The target is the restriction endonuclease BglII.

Target sequence: MIQWQYFPKSDAAPPIAADVIAAFESATSSIDSSRHTLGSNSVLAAITPQLQAAGFMVETGKKAADKISVPVLFGLNGQLEKSFDADAYHADSGLVLEVEAGRAVANNQFLKDLFQACMMHNVYYLAIAVRNDYRGSSDFDAVLRFFDTMYASNRLSLPLKGILVIGY

Starting binder sequence: MSNRVYSKEEVEEILESGDFDRIVEMMEELIELYKKGKGISEFDFIFVIDEGESYLLNILDENGSKENRKRFDSVMDEYDKALK

Co-folded model of the target and the binder:
Amino acid sequence: MIQWQYFPKSDAAPPIAADVIAAFESATSSIDSSRHTLGSNSVLAAITPQLQAAGFMVETGKKAADKISVPVLFGLNGQLEKSFDADAYHADSGLVLEVEAGRAVANNQFLKDLFQACMMHNVYYLAIAVRNDYRGSSDFDAVLRFFDTMYASNRLSLPLKGILVIGY
Amino acid sequence: MSNRVYSKEEVEEILESGDFDRIVEMMEELIELYKKGKGISEFDFIFVIDEGESYLLNILDENGSKENRKRFDSVMDEYDKALK
Repeated sequence: MIQWQYFPKSDAAPPIAADVIAAFESATSSIDSSRHTLGSNSVLAAITPQLQAAGFMVETGKKAADKISVPVLFGLNGQLEKSFDADAYHADSGLVLEVEAGRAVANNQFLKDLFQACMMHNVYYLAIAVRNDYRGSSDFDAVLRFFDTMYASNRLSLPLKGILVIGY
Repeated sequence: MSNRVYSKEEVEEILESGDFDRIVEMMEELIELYKKGKGISEFDFIFVIDEGESYLLNILDENGSKENRKRFDSVMDEYDKALK
């Protein structure tokens, strides 16, 4: 029951997006939101082997050494001044993946993910994975409607080449 | 129900306990503190409840009774109301 939509709809998804989609598809029986209530870290853990095989760095725990830090600002002598954490990061393509579980829309987590990705150094693609079913509502449908509006209105210029929305 | 302030260490211990009832109780208390404006920032409140939700979702997936699913929905409904 994995669904996805790439934005803008006028562009084909880049090759790395196919690898992300395949990772979710391979884990469907374990993560499908119609049958499972996994938290975001458990969803990420289920797809980690396929993401790593595709060249992603993937968050493995809550400790600093386990997190994936993506630079935002460089300071004195090129030292990292500011970074944001990502769930997974494919440096060669500049794709960041964020997995949301229960409150992607209600807490505007998908908007925070978008805003952070737009500030990350050499990040050109964002993949956001959300539930198809959370307590009887579809976060996937809501996120799709938002991005449909954002791209159709054509009033917001992003530094991203594209956005992949995945519903699990 | 007591309206207590939790340290970061207490929050982490409760979240990692795997104890559904303890996690829900903490979330209910934090929601009440937030509604009363008593010493919790909106930022900290949102982070702790979102983490609690993630742990509860995992517990429900492994061992979700009808009673616990109902309690989960209730605490999340109260959280949504508190943020309005």

Every structure described here is a model, and every gain, loss or lack of change in binding is a computed estimate rather than a measurement.

The first variant puts D77W into the starting binder, and predicted binding is reduced. D77, on the binder's helix 4, forms a salt bridge with the target's R135, whereas the tryptophan makes no lasting contact with the target. An aromatic ring can stack against arginine, but this one does not appear to, so a charge pair is probably lost with nothing in return. The starting design remains the baseline.

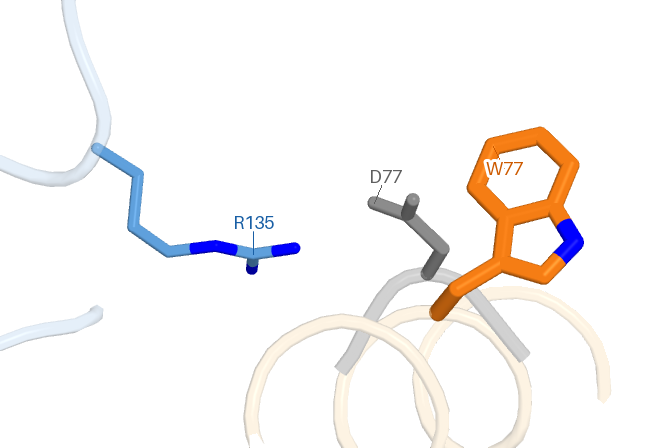
D77W beside target R135, with the old side chain in gray, the new one in orange and the target in blue. Each close-up shows one of several predicted models, with close polar atoms joined by dashes; the text follows the consensus of the predictions, so the two can differ.

E53R, on helix 3, is predicted to bind far worse. In the baseline, E53 lies against the target's G102, R103 and Y134 and hydrogen-bonds to Y134. With arginine there is no reliable model of the complex, so there are no new contacts to compare. A plausible reading is that a long, positive side chain is both crowded and repelled next to target R103. The mutation is dropped.

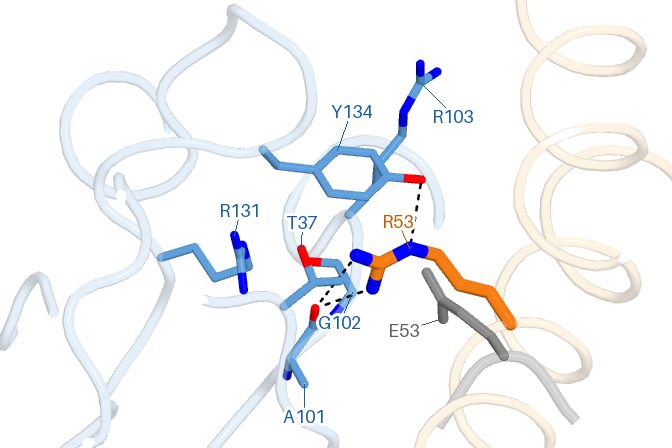
E53R with target T37, A101, G102, R103, R131 and Y134.

E53K is strongly disfavored by the calculation. Lysine is slimmer than arginine, yet the binder again cannot be placed on the target with confidence. Both mutations bring a positive charge toward target R103, which suggests that this site is a poor home for basic residues. E53 stays.

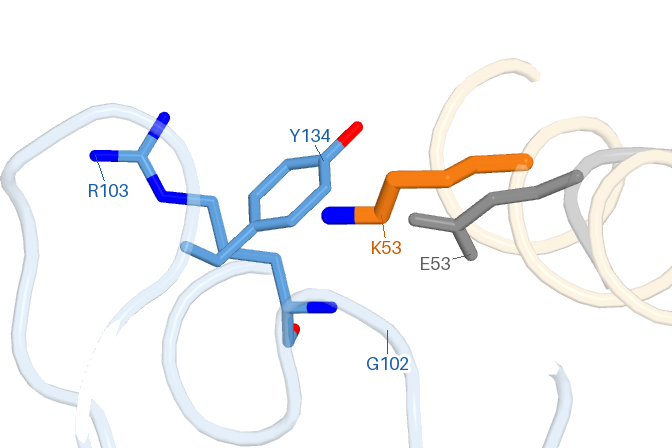
E53K with target G102, R103 and Y134.

S54E, one position along helix 3, is expected to enhance affinity. The serine only grazes the target's G39 and S40, and glutamate has the length to reach further toward that surface. The contacts in this model do not explain the gain, however. The new carboxylate sits near the like charge of target E100, while binder D50 loses its hydrogen bond to target Q109 and binder D73 no longer rests against target R135. This variant becomes the baseline.

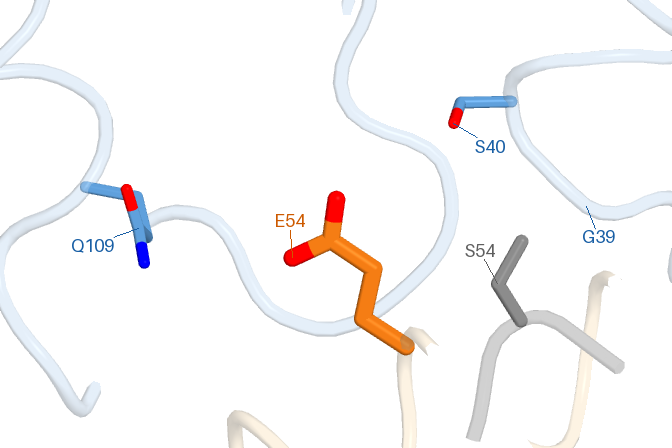
S54E with target G39, S40 and Q109.

On helix 4, F72L is predicted to be harmful. The baseline's F72 makes light contact with the target's Y134 and R135, and leucine keeps only a glancing contact with R135. Binder E53 also stops lying against target R103. The broad, flat phenyl ring may fill this space and support its neighbors better than a smaller, branched side chain does. Phenylalanine is retained.

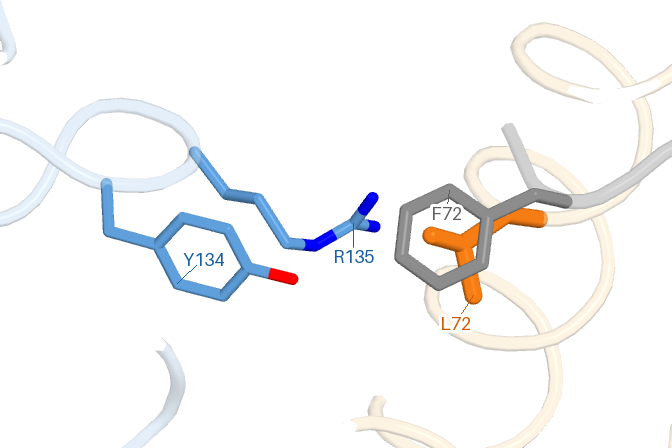
F72L with target Y134 and R135.

With D80N, also on helix 4, predicted binding is reduced. D80 forms salt bridges with both R103 and R135 of the target, while asparagine manages only a hydrogen bond to R103. The two side chains have nearly the same shape, so the comparison points to the negative charge as the useful feature between these arginines. The baseline keeps D80.

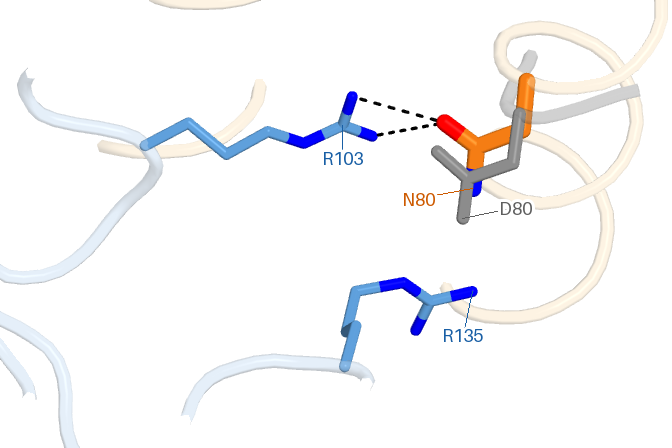
D80N with target R103 and R135.

D73E leaves predicted binding essentially unchanged. Binder D73 has a salt bridge and a backbone hydrogen bond with target R135. Glutamate preserves the salt bridge, although the hydrogen bond is no longer seen. This helix 4 position seems to accept either length of acid, perhaps because the flexible arginine can adjust to meet it. With no gain on offer, the mutation is not carried forward.

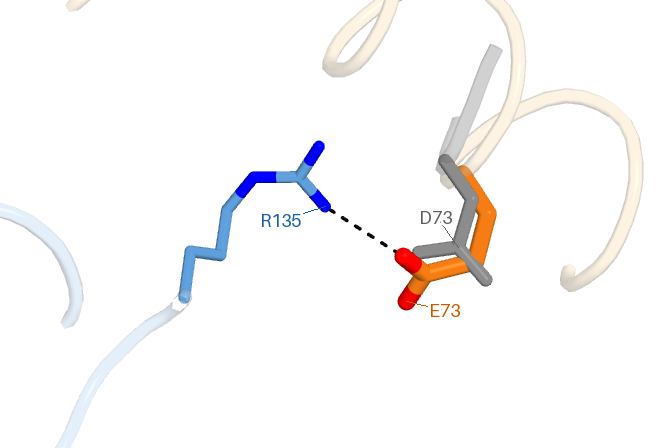
D73E with target R135.

N58Y, on helix 3, is expected to reduce affinity sharply. In the baseline, N58 nestles against the target's G39 and N41 and hydrogen-bonds to the backbone of S40 and N41. The tyrosine variant yields no trustworthy bound arrangement. A small amide is well suited to approaching exposed main chain, and a large ring probably cannot fit at that distance or make the same bonds. N58 is kept.

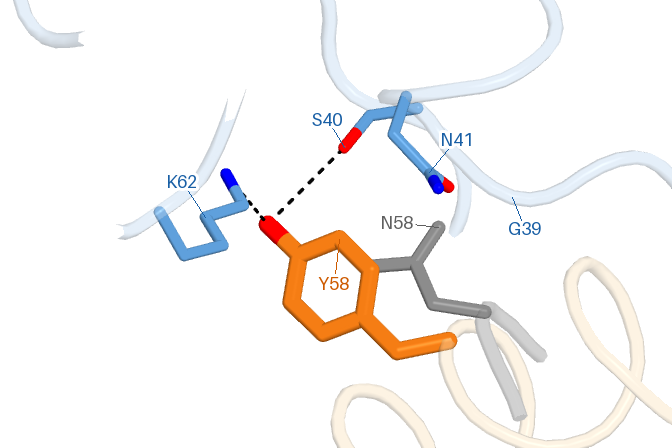
N58Y with target G39, S40, N41 and K62.

The calculation strongly disfavors E53Y. In this baseline, E53 sits against the target's R103 and Y134, with a salt bridge to the first and a hydrogen bond to the second. Tyrosine leaves the position of the binder uncertain, as arginine and lysine did. Because tyrosine is neutral, positive charge cannot account for all three results, and limited room for long or bulky side chains is a likely common factor. The baseline stands.

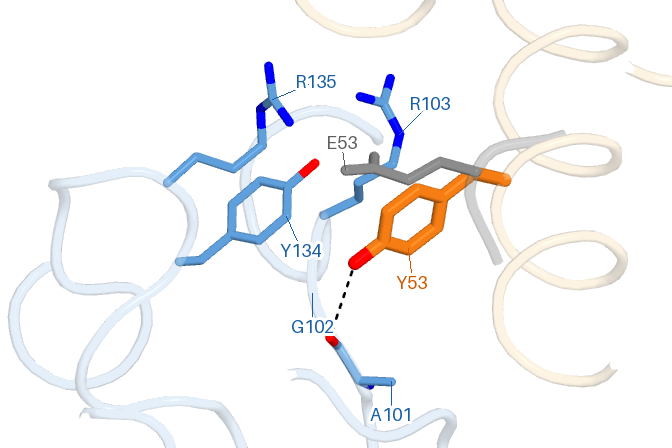
E53Y with target A101, G102, R103, Y134 and R135.

F43Y, on helix 3, is predicted to be helpful. Neither the phenylalanine nor the tyrosine is in sustained contact with the target, so the interface contacts offer no explanation. The added hydroxyl makes the ring more polar and might affect the binder's own surface or fold, but that is conjecture. The new baseline carries F43Y together with S54E.

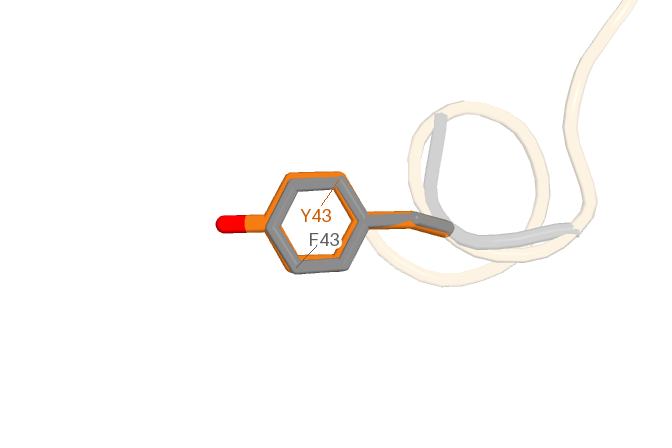
F43Y, with the old binder overlaid on the new model and no target residue near enough to be drawn.

E53I is predicted to be harmless, with binding about level with the baseline. Here glutamate lies against the target's G102 and R103 and hydrogen-bonds to Y134. Isoleucine keeps only the contact with R103, and binder M76 loses its own contact with that arginine. Since an uncharged side chain with no hydrogen-bonding group does about as well, the acid at position 53 is apparently dispensable. Taken with the earlier mutations here, this suggests that modest size matters, possibly along with the absence of positive charge. E53 remains in the baseline.

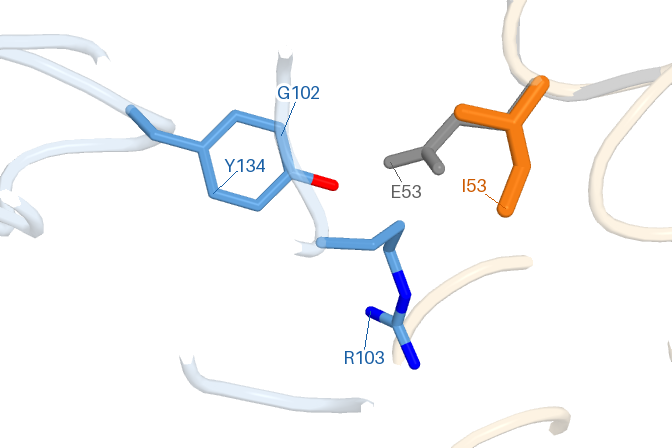
E53I with target G102, R103 and Y134.

The F72Y variant is predicted to bind worse. Binder F72 rests against target R135, which tyrosine only brushes, and several contacts shift elsewhere. Binder D50 gains contact with target N107, and binder E53 trades its packing against target R103 for a hydrogen bond to that residue's backbone and closer contact with target Y134. The salt bridge from binder E51 to target K62 disappears, as does the contact between binder E54 and target G39. The extra hydroxyl may nudge the binder out of its seating. With leucine also disfavored, position 72 seems sensitive to exact shape, and phenylalanine stays.

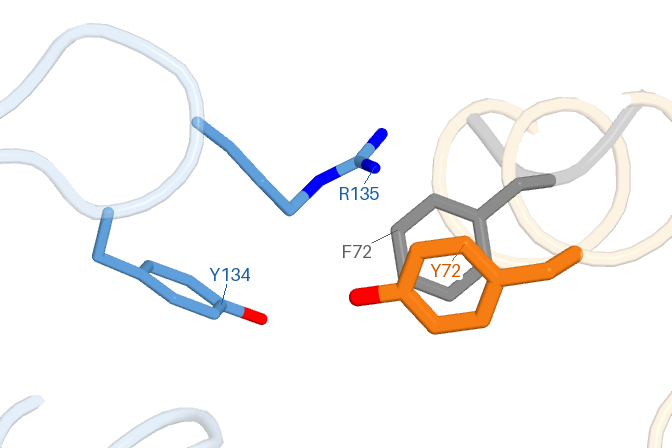
F72Y with target Y134 and R135.

For E54D, predicted binding is about the same. In the current baseline, E54 lies against the target's G39 and S40 and hydrogen-bonds to both the backbone and the side chain of S40. Aspartate retains those bonds and the G39 contact, though it fits less closely against S40, and binder E53 gains contact with target Y134. Either carboxylate can evidently accept hydrogen bonds from S40, which may also be why glutamate was favored over serine. The baseline keeps E54.

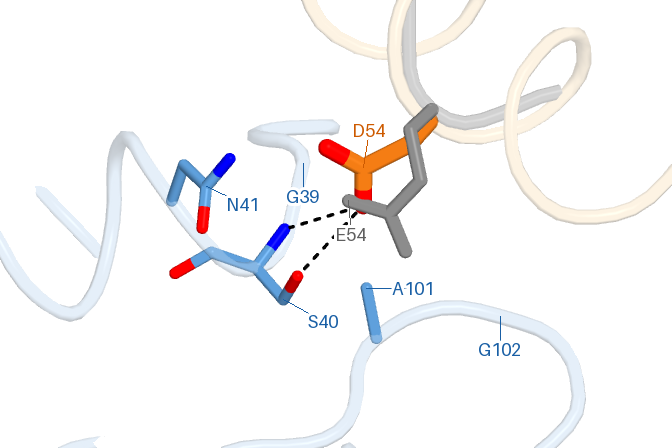
E54D with target G39, S40, N41, A101 and G102.

L57M, on helix 3, is favored by the calculation. Leucine has a backbone hydrogen bond with target T37 and lies against T37 and G39. Methionine keeps the hydrogen bond and the T37 contact, gives up G39, and reaches the target's L38, A101, R131 and Y134. Its longer, unbranched side chain seems able to thread into a space that leucine leaves unfilled, linking the target loop around T37 with the residues near Y134. L57M joins S54E and F43Y in the baseline.

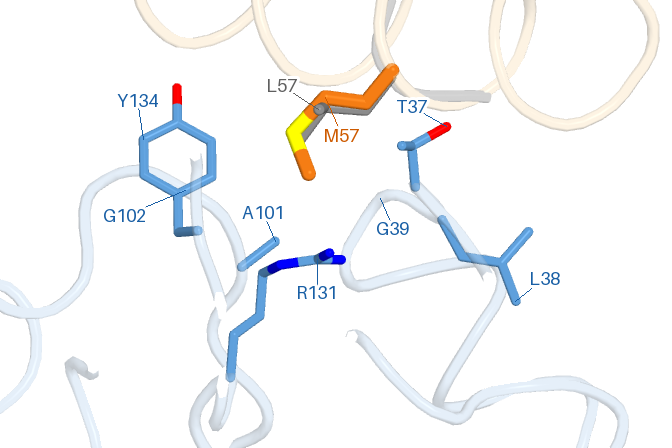
L57M with target T37, L38, G39, A101, G102, R131 and Y134.

With E54L, predicted binding is greatly reduced. Glutamate's hydrogen bonds to target S40 are lost, along with its close fit against G39 and S40. Leucine makes only faint contact with the target's A101, G102 and Q109, and binder E53 loses contact with target G102. A hydrocarbon side chain cannot satisfy the backbone amide or hydroxyl of S40, and this one finds no snug nonpolar site to compensate, which probably explains the size of the drop. The mutation is discarded.

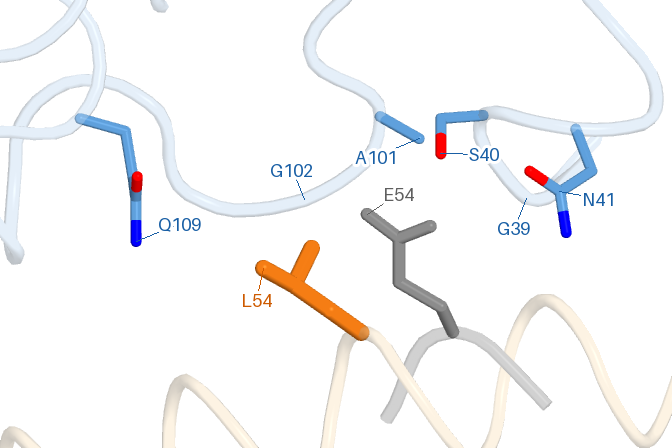
E54L with target G39, S40, N41, A101, G102 and Q109.

E54S restores the binder's starting residue and is expected to reduce affinity. Serine again only skims the target's G39 and S40, without the hydrogen bonds that glutamate makes. Binder D50 regains its hydrogen bond to target Q109 and binder E53 settles against target Y134, but these do not appear to make up the loss. The result agrees with the earlier S54E comparison, now with Y43 and M57 present. Serine costs less than leucine, perhaps because it is small and polar, but the acids do best, and E54 is retained.

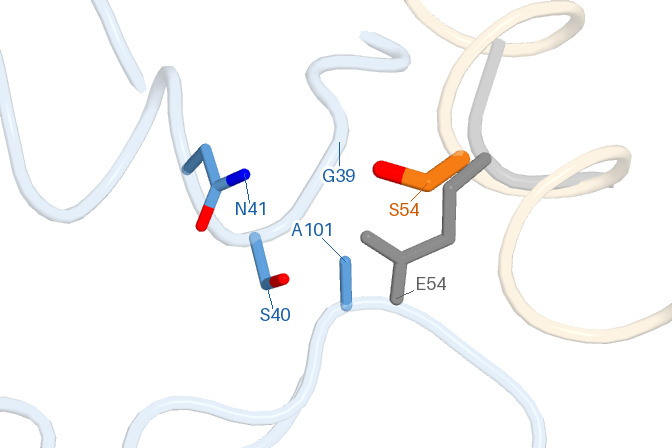
E54S with target G39, S40, N41 and A101.

The best design overall carries F43Y, S54E and L57M. It is predicted to bind far better than the starting binder, and its interface is modelled with confidence.

Final binder sequence: MSNRVYSKEEVEEILESGDFDRIVEMMEELIELYKKGKGISEYDFIFVIDEGEEYLMNILDENGSKENRKRFDSVMDEYDKALK

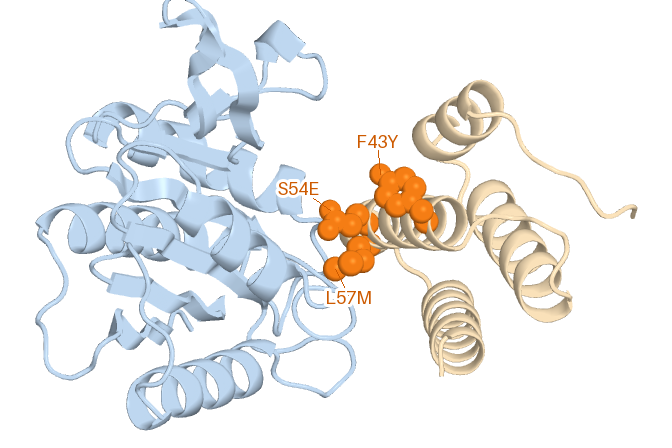
The whole final complex, with the target in pale blue, the binder in pale orange and the side chains that differ from the start as orange spheres.

For this target, the predictions favor a binder that offers hydrogen-bonding groups and a well-fitted nonpolar side chain from helix 3, and acidic residues from helix 4. On helix 3, they favor glutamate or aspartate at 54 to meet target S40, and methionine at 57 to reach between target T37, L38, A101, R131 and Y134. Asparagine suits position 58, where in the final model it hydrogen-bonds to target S42 and the backbone of G39. Position 53, beside target R103, accepts glutamate or isoleucine. Tyrosine is preferred to phenylalanine at 43, for reasons the contacts do not reveal.

On helix 4, the predictions favor aspartate at 77 and 80 and either acid at 73. All of these pair with target R135, and D80 also pairs with R103. Phenylalanine is the best of the residues tried at 72, against target Y134 and R135.

Other binder residues contribute to the modelled interface but were never varied, so their preferences are unknown. D50 hydrogen-bonds to target N107, E51 and Y55 engage target K62, D61 sits along target H36, T37 and L38, and M76 and Y79 lie against target R103.

The predictions weigh most heavily against arginine, lysine or tyrosine at binder position 53, leucine at 54 and tyrosine at 58. They also disfavor serine at 54, leucine or tyrosine at 72, and the loss of the acid at 77 or 80.